Nanobody changes against an HTH CENPB-type domain-containing protein

A glutamate flanked by a lysine and a leucine marks the binding site on this target, an HTH CENPB-type domain-containing protein from Bacteroidota. The short stretch offers charge, greasy surface and backbone hydrogen bonds side by side. All structures and binding changes here are computed predictions, not observations.

Target sequence: MAIPTNITREHVLRAIQRVDREGIPPRRNSRKWFLEYDKELYPVKLLISWANEFANGEELDSDPNVFILDMARKYLESLDFTIVNIALTKH

Starting nanobody: QLQLVESGGGLVQAGGSLRLSCTASGSNYVMGWFRQGPGKEREFVAVIGSNGVFTYYVDSVKGRFTISRDNAKNTLYLQMNSLKSEDTAVYYCAALVALGSSGTYYWGKGTRVTVSS

Predicted starting complex, target first:
């Protein structure tokens, strides 16, 4: 149960471009936690799943037994992406 | 400084509809609506991306409320249909301002919506 460590910032940017072209598939949206990029919002698990296709040739299965939201959030933060909790109203 | 001014609040009967507006000093933000009911904390309602394509709603309003924007007018909207008494709140327009690895919101002053039975 892990996110492959060879997923780079560039693979994630390619996943972002795919979301821009194709939209978010049914049931692949997130709750509360999103990646903010260029004033748009992206589901963090979807981005990791699709970035794995660019890195490793296949989507990473988003089953919680493979990886969970907190893992995806922390991984993307380690790549210096902005991750926001859209429900948070306090500092 | 970004300025946000809400309008369109009022008194409406349950089952009715109301459209809120928010004029912003710019259209280049992720924007949203929050609300604060009597004695409650401010809660998330809906968010929309800068180009108007991405939207996301809290479950309690999904299917009843629609967020939209008109970037030519720097205006954010919330169409509220099938209103319920639990929708009674002060509604706040918000703009997300990214600060490093996290974001924060700028807030309007709010507009009051009262849903009567």
């Amino acid at each position: 149960m892990a996110i492959p460590t060879n997923i780079t910032r560039e693979h994630v940017l390619r996943a972002i471009q795919r979301v821009d072209r194709e939209g978010i598939p049914p049931r692949r949206n997130s709750r509360k936690w999103f990646l903010e990029y260029d004033k748009e919002l992206y589901p963090v698990k979807l981005l990791i799943s699709w970035a794995n296709e660019f890195a490793n040739g296949e989507e990473l299965d988003s089953d919680p037994n493979v990886f969970i939201l907190d893992m995806a959030r922390k991984y993307l933060e380690s790549l210096d992406f902005t991750i926001v909790n859209i429900a948070l109203t306090k500092h | 400084q970004l300025q946000l001014v809400e309008s369109g609040g009022g008194l409406v009967q349950a089952g009715g509809s109301l459209r809120l507006s928010c004029t912003a000093s710019g259209s280049n933000y992720v924007m949203g609506w929050f609300r604060q009911g009597p004695g409650k904390e401010r809660e998330f309602v809906a968010v929309i991306g800068s180009n108007g394509v991405f939207t996301y709603y809290v479950d309690s309003v999904k299917g009843r409320f629609t967020i939209s924007r008109d970037n030519a007018k720097n205006t954010l909207y919330l169409q509220m249909n099938s209103l319920k008494s639990e929708d009674t709140a002060v509604y706040y327009c918000a703009a997300l301002v990214a600060l490093g690895s996290s974001g924060t919101y700028y807030w309007g002053k709010g507009t009051r919506v009262t849903v009567s039975s």

Numbering is sequential along each chain, with no antibody scheme. The starting nanobody covers that stretch, target Lys39, Glu40 and Leu41, and also reaches target Arg31, Phe34 and the segment from Thr82 to Thr89. Every change is made in the binder, and each mutant is built on the best design so far, called the baseline.

Mutant 1. The changes are Ser50 to Arg, Phe54 to Tyr, Gly100 to Met and Tyr105 to Val. Ser50 hydrogen-bonds to target Lys39 and Glu40, Phe54 rests on target Ile24, Phe34 and Leu41, and Gly100 and Tyr105 hydrogen-bond to target Thr82 and Ile86 respectively. This variant is predicted to bind far less tightly than the baseline. It has no reliable placement on the target, so no single change can be blamed.

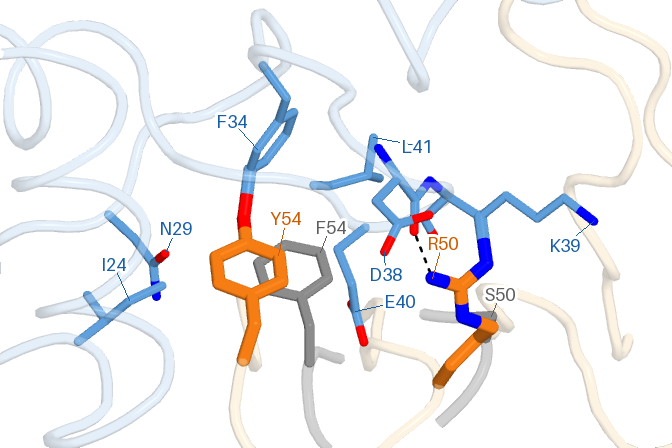
Binder Phe54 to Tyr and Ser50 to Arg near target Phe34, Lys39 and Glu40, with old side chains gray, new ones orange and target residues blue. Here and below, any dashes link polar atoms that lie close in one sampled model; the description keeps to bonds found in a majority of the models.

Mutant 2. Val30 to Ile alters a residue lying against target Lys39, Glu40 and Leu41. Here the change raises predicted binding, and Ile30 joins the baseline. It touches the same residues, so its extra carbon probably fills the space more snugly while keeping valine's branched shape.

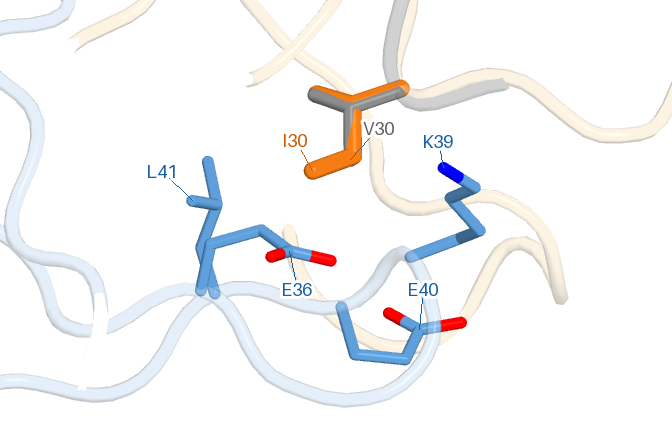
Binder Val30 to Ile beside target Glu36, Lys39, Glu40 and Leu41.

Mutant 3. Ile30 to Val and Ser50 to Gln, both at target Lys39 and Glu40, come with Tyr56 to Phe and Ser101 to Ile. Tyr56 lies on target Phe34 and Ile86, and Ser101 grazes target Thr82 and Ile83. Compared with the baseline, this binder shows a loss of predicted affinity. Phe56 adds contact with target Asn29 through Arg31, and Ile101 with target Trp33 and Asn85, but positions 30 and 50 give up side-chain contact with target Glu40. Undoing Ile30 probably explains part of the loss.

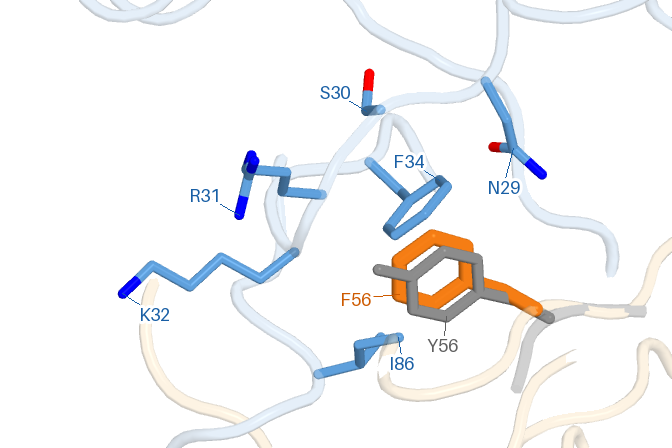
Binder Tyr56 to Phe near target Asn29, Arg31, Phe34 and Ile86.

Mutant 4. This combines Gly49 to Asp, Asn51 to Asp, Thr55 to Ser and Gly103 to Glu. Asn51 hydrogen-bonds to target Glu40, which Gly49 brushes, while the other two only skim the target. The variant is expected to bind much less tightly than the baseline. Its position is uncertain, but new carboxylates at 49 and 51 would plausibly repel target Glu40.

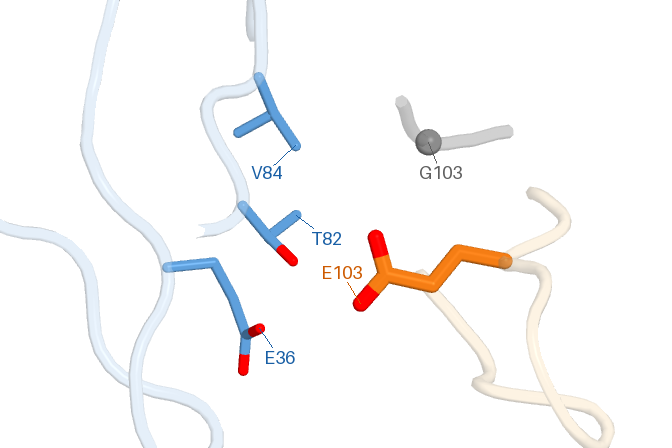
Binder Gly103 to Glu, with the variant laid onto the earlier pose, near target Glu36, Thr82 and Val84.

Mutant 5. The changes are Ile30 to Asn, Val47 to Ile, Gly49 to Asn and Leu96 to Val. Ile30 and, loosely, Gly49 meet target Lys39 and Glu40, Val47 sits on target Leu41 and Ile86, and Leu96 grazes target Val84. Here the set sharply lowers predicted binding. No dependable complex emerges, though a polar group in the packing site at 30 and crowding at 49 are reasonable suspects.

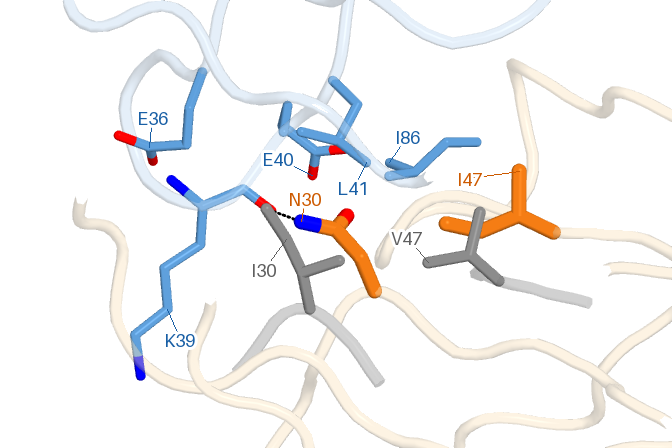
Binder Ile30 to Asn and Val47 to Ile near target Lys39, Glu40, Leu41 and Ile86.

Mutant 6. Ile30 to Phe puts a ring at the position facing target Lys39, Glu40 and Leu41. Relative to the baseline, the binder shows a large loss of computed affinity. It can no longer be placed with confidence. Both side chains are hydrophobic, so the ring's size and rigid shape are the likely trouble.

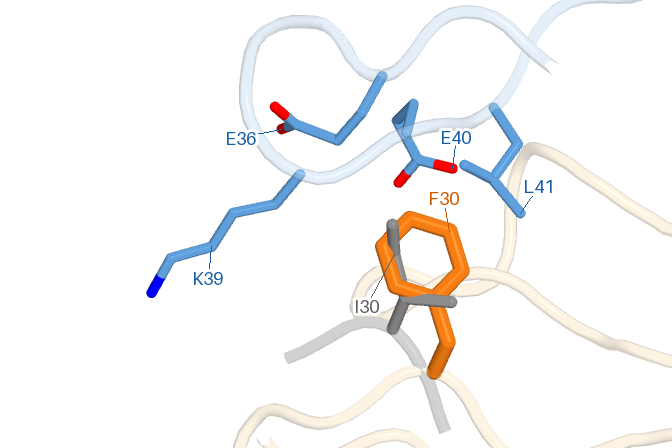
Binder Ile30 to Phe beside target Lys39, Glu40 and Leu41.

Mutant 7. Gly103 to Pro stiffens a loop position that skims target Val84 and Lys90. The variant is predicted to bind about as well as the baseline and is not kept. Pro103 meets target Asn85 and forms a backbone hydrogen bond with target Lys90. Other contacts appear elsewhere while Ile30 leaves target Glu40, and the rearrangement apparently brings no net benefit.

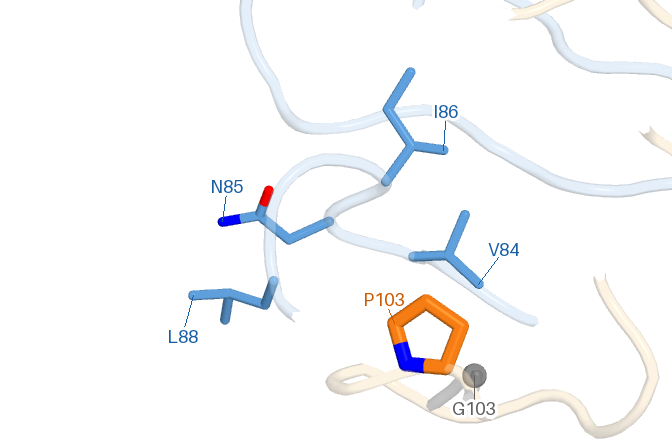
Binder Gly103 to Pro near target Val84, Asn85, Ile86 and Leu88.

Mutant 8. This combines Asn51 to Arg, Phe54 to Asn, Ala98 to Pro and Gly103 to Pro. Asn51 hydrogen-bonds to target Glu40, Phe54 covers target Ile24, Phe34 and Leu41, Ala98 touches target Glu36, and Gly103 brushes target Val84. Here the changes raise predicted binding, and all four enter the baseline. Arg51 forms a salt bridge with target Asp38 and hydrogen-bonds to that residue's backbone and to target Tyr42. Asn54 bonds to the backbone of target Leu41, while the prolines add little contact. A positive charge should suit this acidic patch, although no change is isolated.

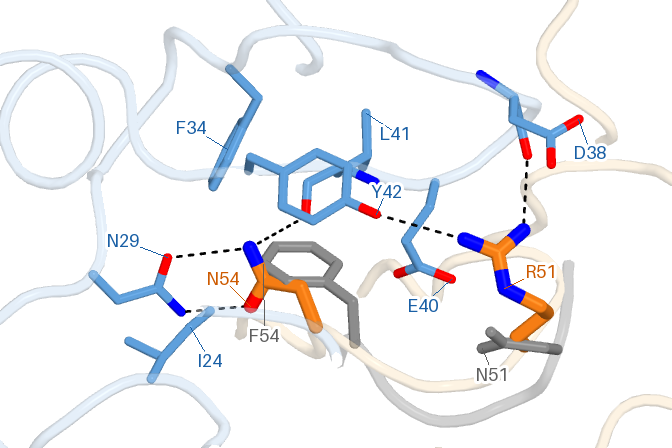
Binder Phe54 to Asn and Asn51 to Arg near target Asp38, Glu40, Leu41 and Tyr42.

Mutant 9. The changes are Asn54 to Phe, Pro98 to Ala, Gly100 to Ser and Pro103 to Gly. Asn54 bonds to target Leu41, Pro98 touches target Glu36, and the other two graze target Val84. Against the baseline, this binder shows a loss of modelled affinity. Phe54 regains its hydrophobic contacts but lacks the bond to target Leu41, and Ala98 has no lasting contact. Arg51 is still present, which suggests it does not account for the whole previous gain, though Ser100 clouds the comparison.

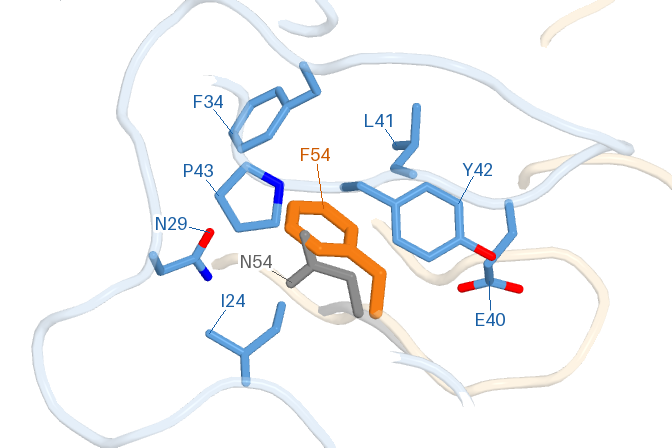
Binder Asn54 to Phe near target Ile24, Asn29, Phe34 and Leu41.

Mutant 10. Gly100 to Asn adds a side chain where the loop skims target Thr82, Ile83 and Val84. The variant is expected to bind about as tightly as the baseline, which stands. Asn100 makes the same faint contacts, so it seems to have room but no partner.

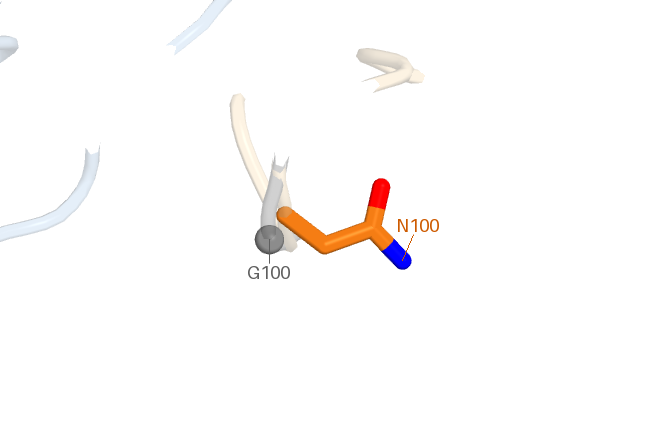
Binder Gly100 to Asn, with no target residue close enough to draw.

Mutant 11. Thr55 to Val removes the hydroxyl from a residue whose backbone hydrogen-bonds to target Asn29. Here the change keeps predicted binding roughly steady, and Thr55 stays. Val55 only brushes target Asn29, suggesting that the bond contributes little.

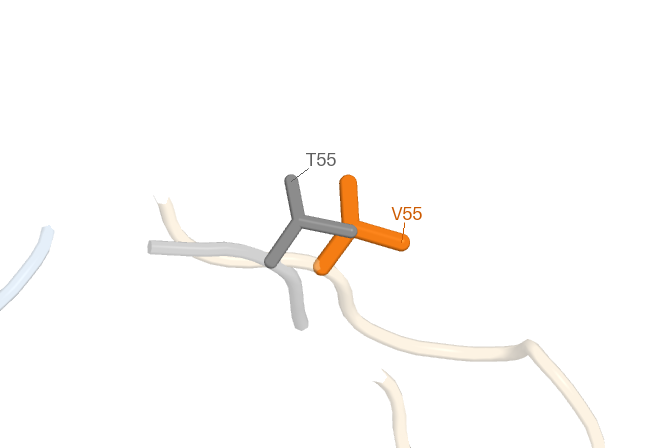
Binder Thr55 to Val, with no target residue near enough to show.

Mutant 12. Ile30 to Met places a longer, unbranched chain at the contact with target Lys39, Glu40 and Leu41. Compared with the baseline, the binder shows a drop in predicted affinity. Met30 keeps those contacts and also reaches target Glu36. A compact fit therefore seems to matter more than reach, and a flexible chain may cost more to hold still.

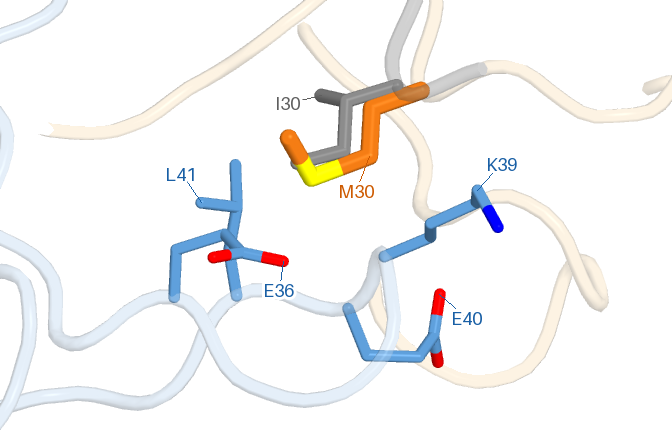
Binder Ile30 to Met beside target Glu36, Lys39, Glu40 and Leu41.

Mutant 13. This combines Ile30 to Tyr, Ser50 to His, Asn54 to Asp and Ser101 to Val. The first three old residues hold target Lys39 through Leu41, and Ser101 pairs with the backbone of target Asn85. The variant is predicted to bind far more weakly than the baseline. There is no trustworthy placement to inspect, but mutant 6 suggests that a ring at 30 could be enough to cause this.

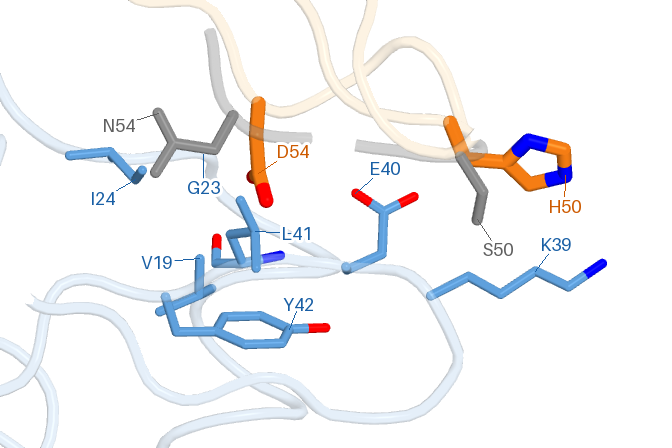
Binder Asn54 to Asp and Ser50 to His near target Ile24, Lys39, Glu40 and Leu41.

Mutant 14. The changes are Tyr29 to Met, Gly49 to Glu, Ser50 to Asp and Val53 to Thr. Tyr29 has no stable contact, Gly49 and Val53 graze target Glu40, and Ser50 bonds to target Lys39 and Glu40. Here the set greatly lowers computed binding. Glu49 and Asp50 both lie close to target Glu40, the binder shifts, and Arg51 loses its bond to the backbone of target Asp38. Charge repulsion is a likely cause, as in mutant 4.

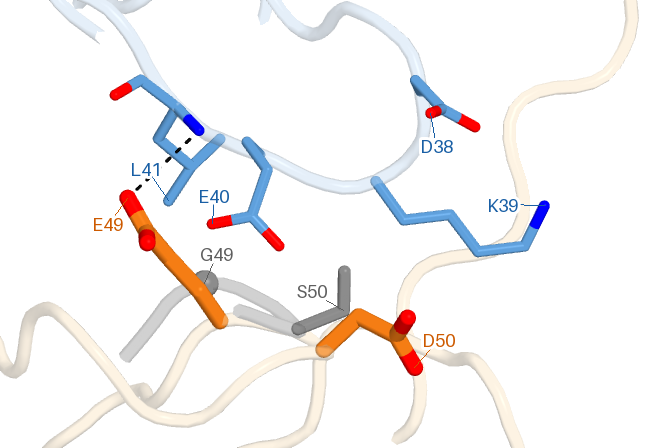
Binder Ser50 to Asp and Gly49 to Glu near target Asp38, Lys39, Glu40 and Leu41.

Mutant 15. Asn54 to Pro comes with Ser101 to Gly, Ser102 to Pro and Thr104 to Tyr. Asn54 and Ser101 bond to target Leu41 and Asn85 respectively, Ser102 touches target Lys90, and Thr104 has no lasting contact. Relative to the baseline, this binder shows a loss of predicted affinity. Gly101 adds a backbone bond to target Ile83, Pro102 reaches target Leu88, and Tyr104 grazes target His91. Pro54 cannot donate a hydrogen bond and loses the link to target Leu41, which may outweigh those additions.

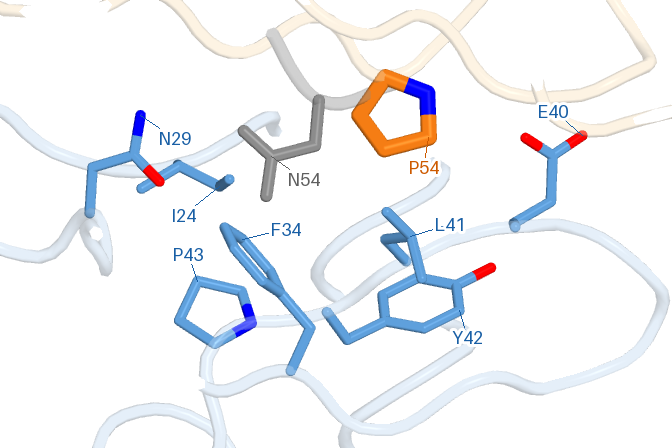
Binder Asn54 to Pro near target Ile24, Phe34, Glu40 and Leu41.

Mutant 16. Pro98 to Asn replaces a residue resting on target Glu36. The variant is expected to bind about as well as the baseline, so Pro98 remains. Asn98 finds no steady partner and binder Tyr105 leaves target Thr89, implying that neither lost contact matters much.

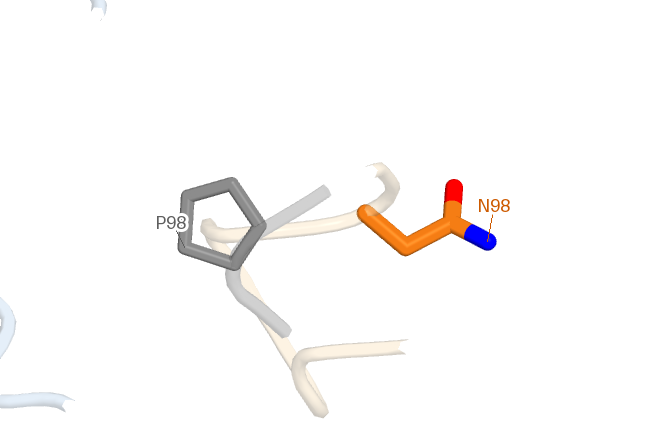
Binder Pro98 to Asn, with the old binder laid onto the new pose and no target residue close enough to draw.

Mutant 17. This combines Asn28 to His, Ile30 to Val, Ser50 to Arg and Gly52 to Leu. The first three old residues lie against target Lys39, and Gly52 brushes target Glu40. Here the changes steeply lower predicted binding. Leu52 gains contact with target Asp20 and Glu40, but His28 disengages, Val30 keeps only target Leu41, and Asn54 loses its bond to that residue. Of serine's hydrogen bonds, Arg50 retains only the backbone pairing with target Lys39. A looser hold on this stretch probably explains the result.

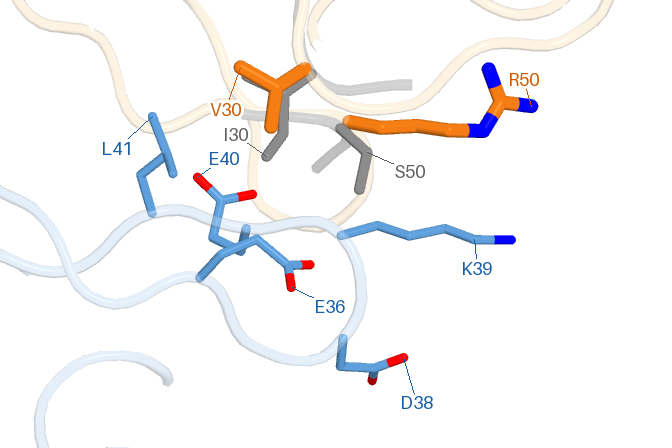
Binder Ser50 to Arg and Ile30 to Val near target Asp38, Lys39, Glu40 and Leu41.

Mutant 18. The changes are Ile30 to Trp, Tyr56 to Gln, Ser102 to Trp and Pro103 to Leu. Ile30 meets target Lys39 through Leu41, Tyr56 covers target Ser30, Arg31 and Phe34, Ser102 touches target Lys90, and Pro103 skims target Asn85. Against the baseline, the binder shows a large loss of modelled affinity. Trp30, Trp102 and Leu103 all reach target Ile86 in a shifted pose, while Gln56 hardly makes contact and binder Phe34, Phe44 and Val47 lose packing. The added bulk may push the nanobody out of its seat.

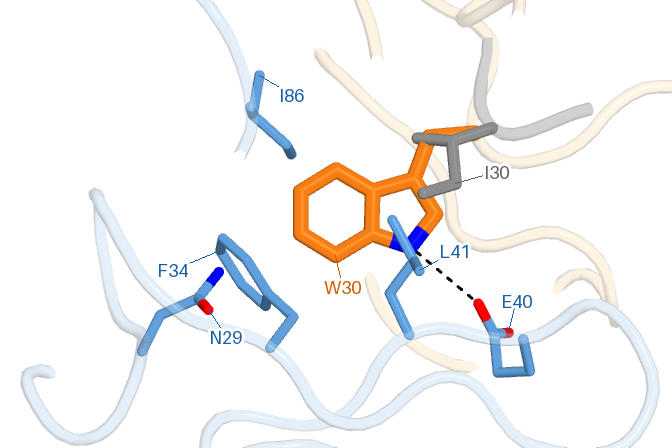
Binder Ile30 to Trp, with the old binder laid onto the new pose, near target Phe34, Glu40, Leu41 and Ile86.

Mutant 19. This combines Ser50 to Ala, Gly100 to Asn, Ser101 to Gly and Ser102 to Pro. Ser50 bonds to target Lys39 and Glu40, Gly100 grazes target Ile83, Ser101 pairs with target Asn85, and Ser102 touches target Lys90. The variant is predicted to bind more tightly than the baseline and replaces it. Ala50 keeps the backbone pairing with target Lys39, Asn100 bonds to the backbone of target Ile83, and Gly101 pairs with both target Ile83 and Asn85. Asn100 alone is neutral in mutant 10, so the loop changes may work together, although Ala50 could also contribute.

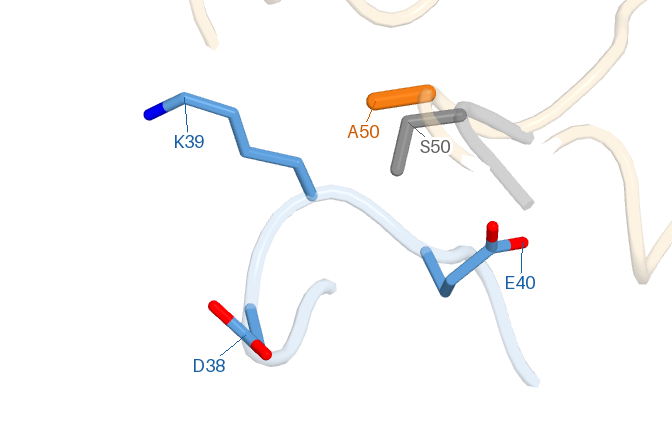
Binder Ser50 to Ala beside target Asp38, Lys39 and Glu40.

Mutant 19 is the best design overall and is predicted to bind far better than the start. It carries Ile30 from mutant 2, Arg51, Asn54, Pro98 and Pro103 from mutant 8, and its own Ala50, Asn100, Gly101 and Pro102. Its interface is modelled with confidence.

Final nanobody: QLQLVESGGGLVQAGGSLRLSCTASGSNYIMGWFRQGPGKEREFVAVIGARGVNTYYVDSVKGRFTISRDNAKNTLYLQMNSLKSEDTAVYYCAALVPLNGPPTYYWGKGTRVTVSS

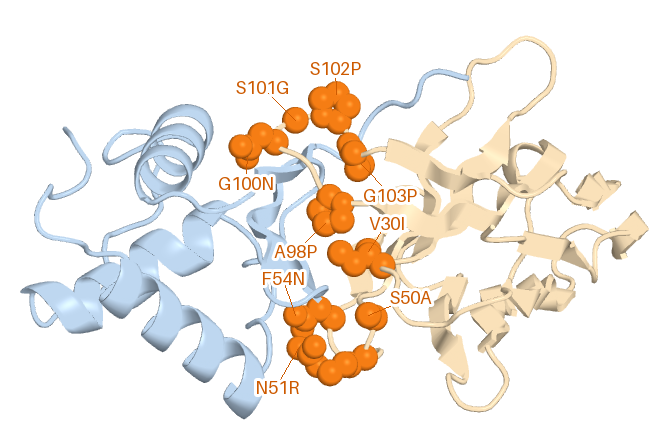
The whole final complex, with the target pale blue, the binder pale orange and side chains that differ from the start as orange spheres.

The predictions favor a close fit along target Asp38 through Leu41. The clearest evidence is at binder position 30, where single changes put isoleucine ahead of valine and methionine and far ahead of phenylalanine. Combined changes point, less directly, to glycine at 49, a small residue at 50 that pairs with the backbone of target Lys39, arginine at 51 facing target Asp38, and a hydrogen-bond donor such as asparagine at 54 for the backbone of target Leu41.

Elsewhere, the favored design uses Asn100 and Gly101 to bond to the target backbone at Ile83 and Asn85. It retains hydrophobic Phe44 and Val47 on target Ile86, aromatic Tyr56 on target Phe34, and Asp59 opposite target Arg31, though none of these four is tested alone. The single changes at 55, 98 and 103 make little predicted difference. The predictions argue against rings at 30, larger side chains at 49 or 50, and acidic residues at 49 through 51, next to target Glu40.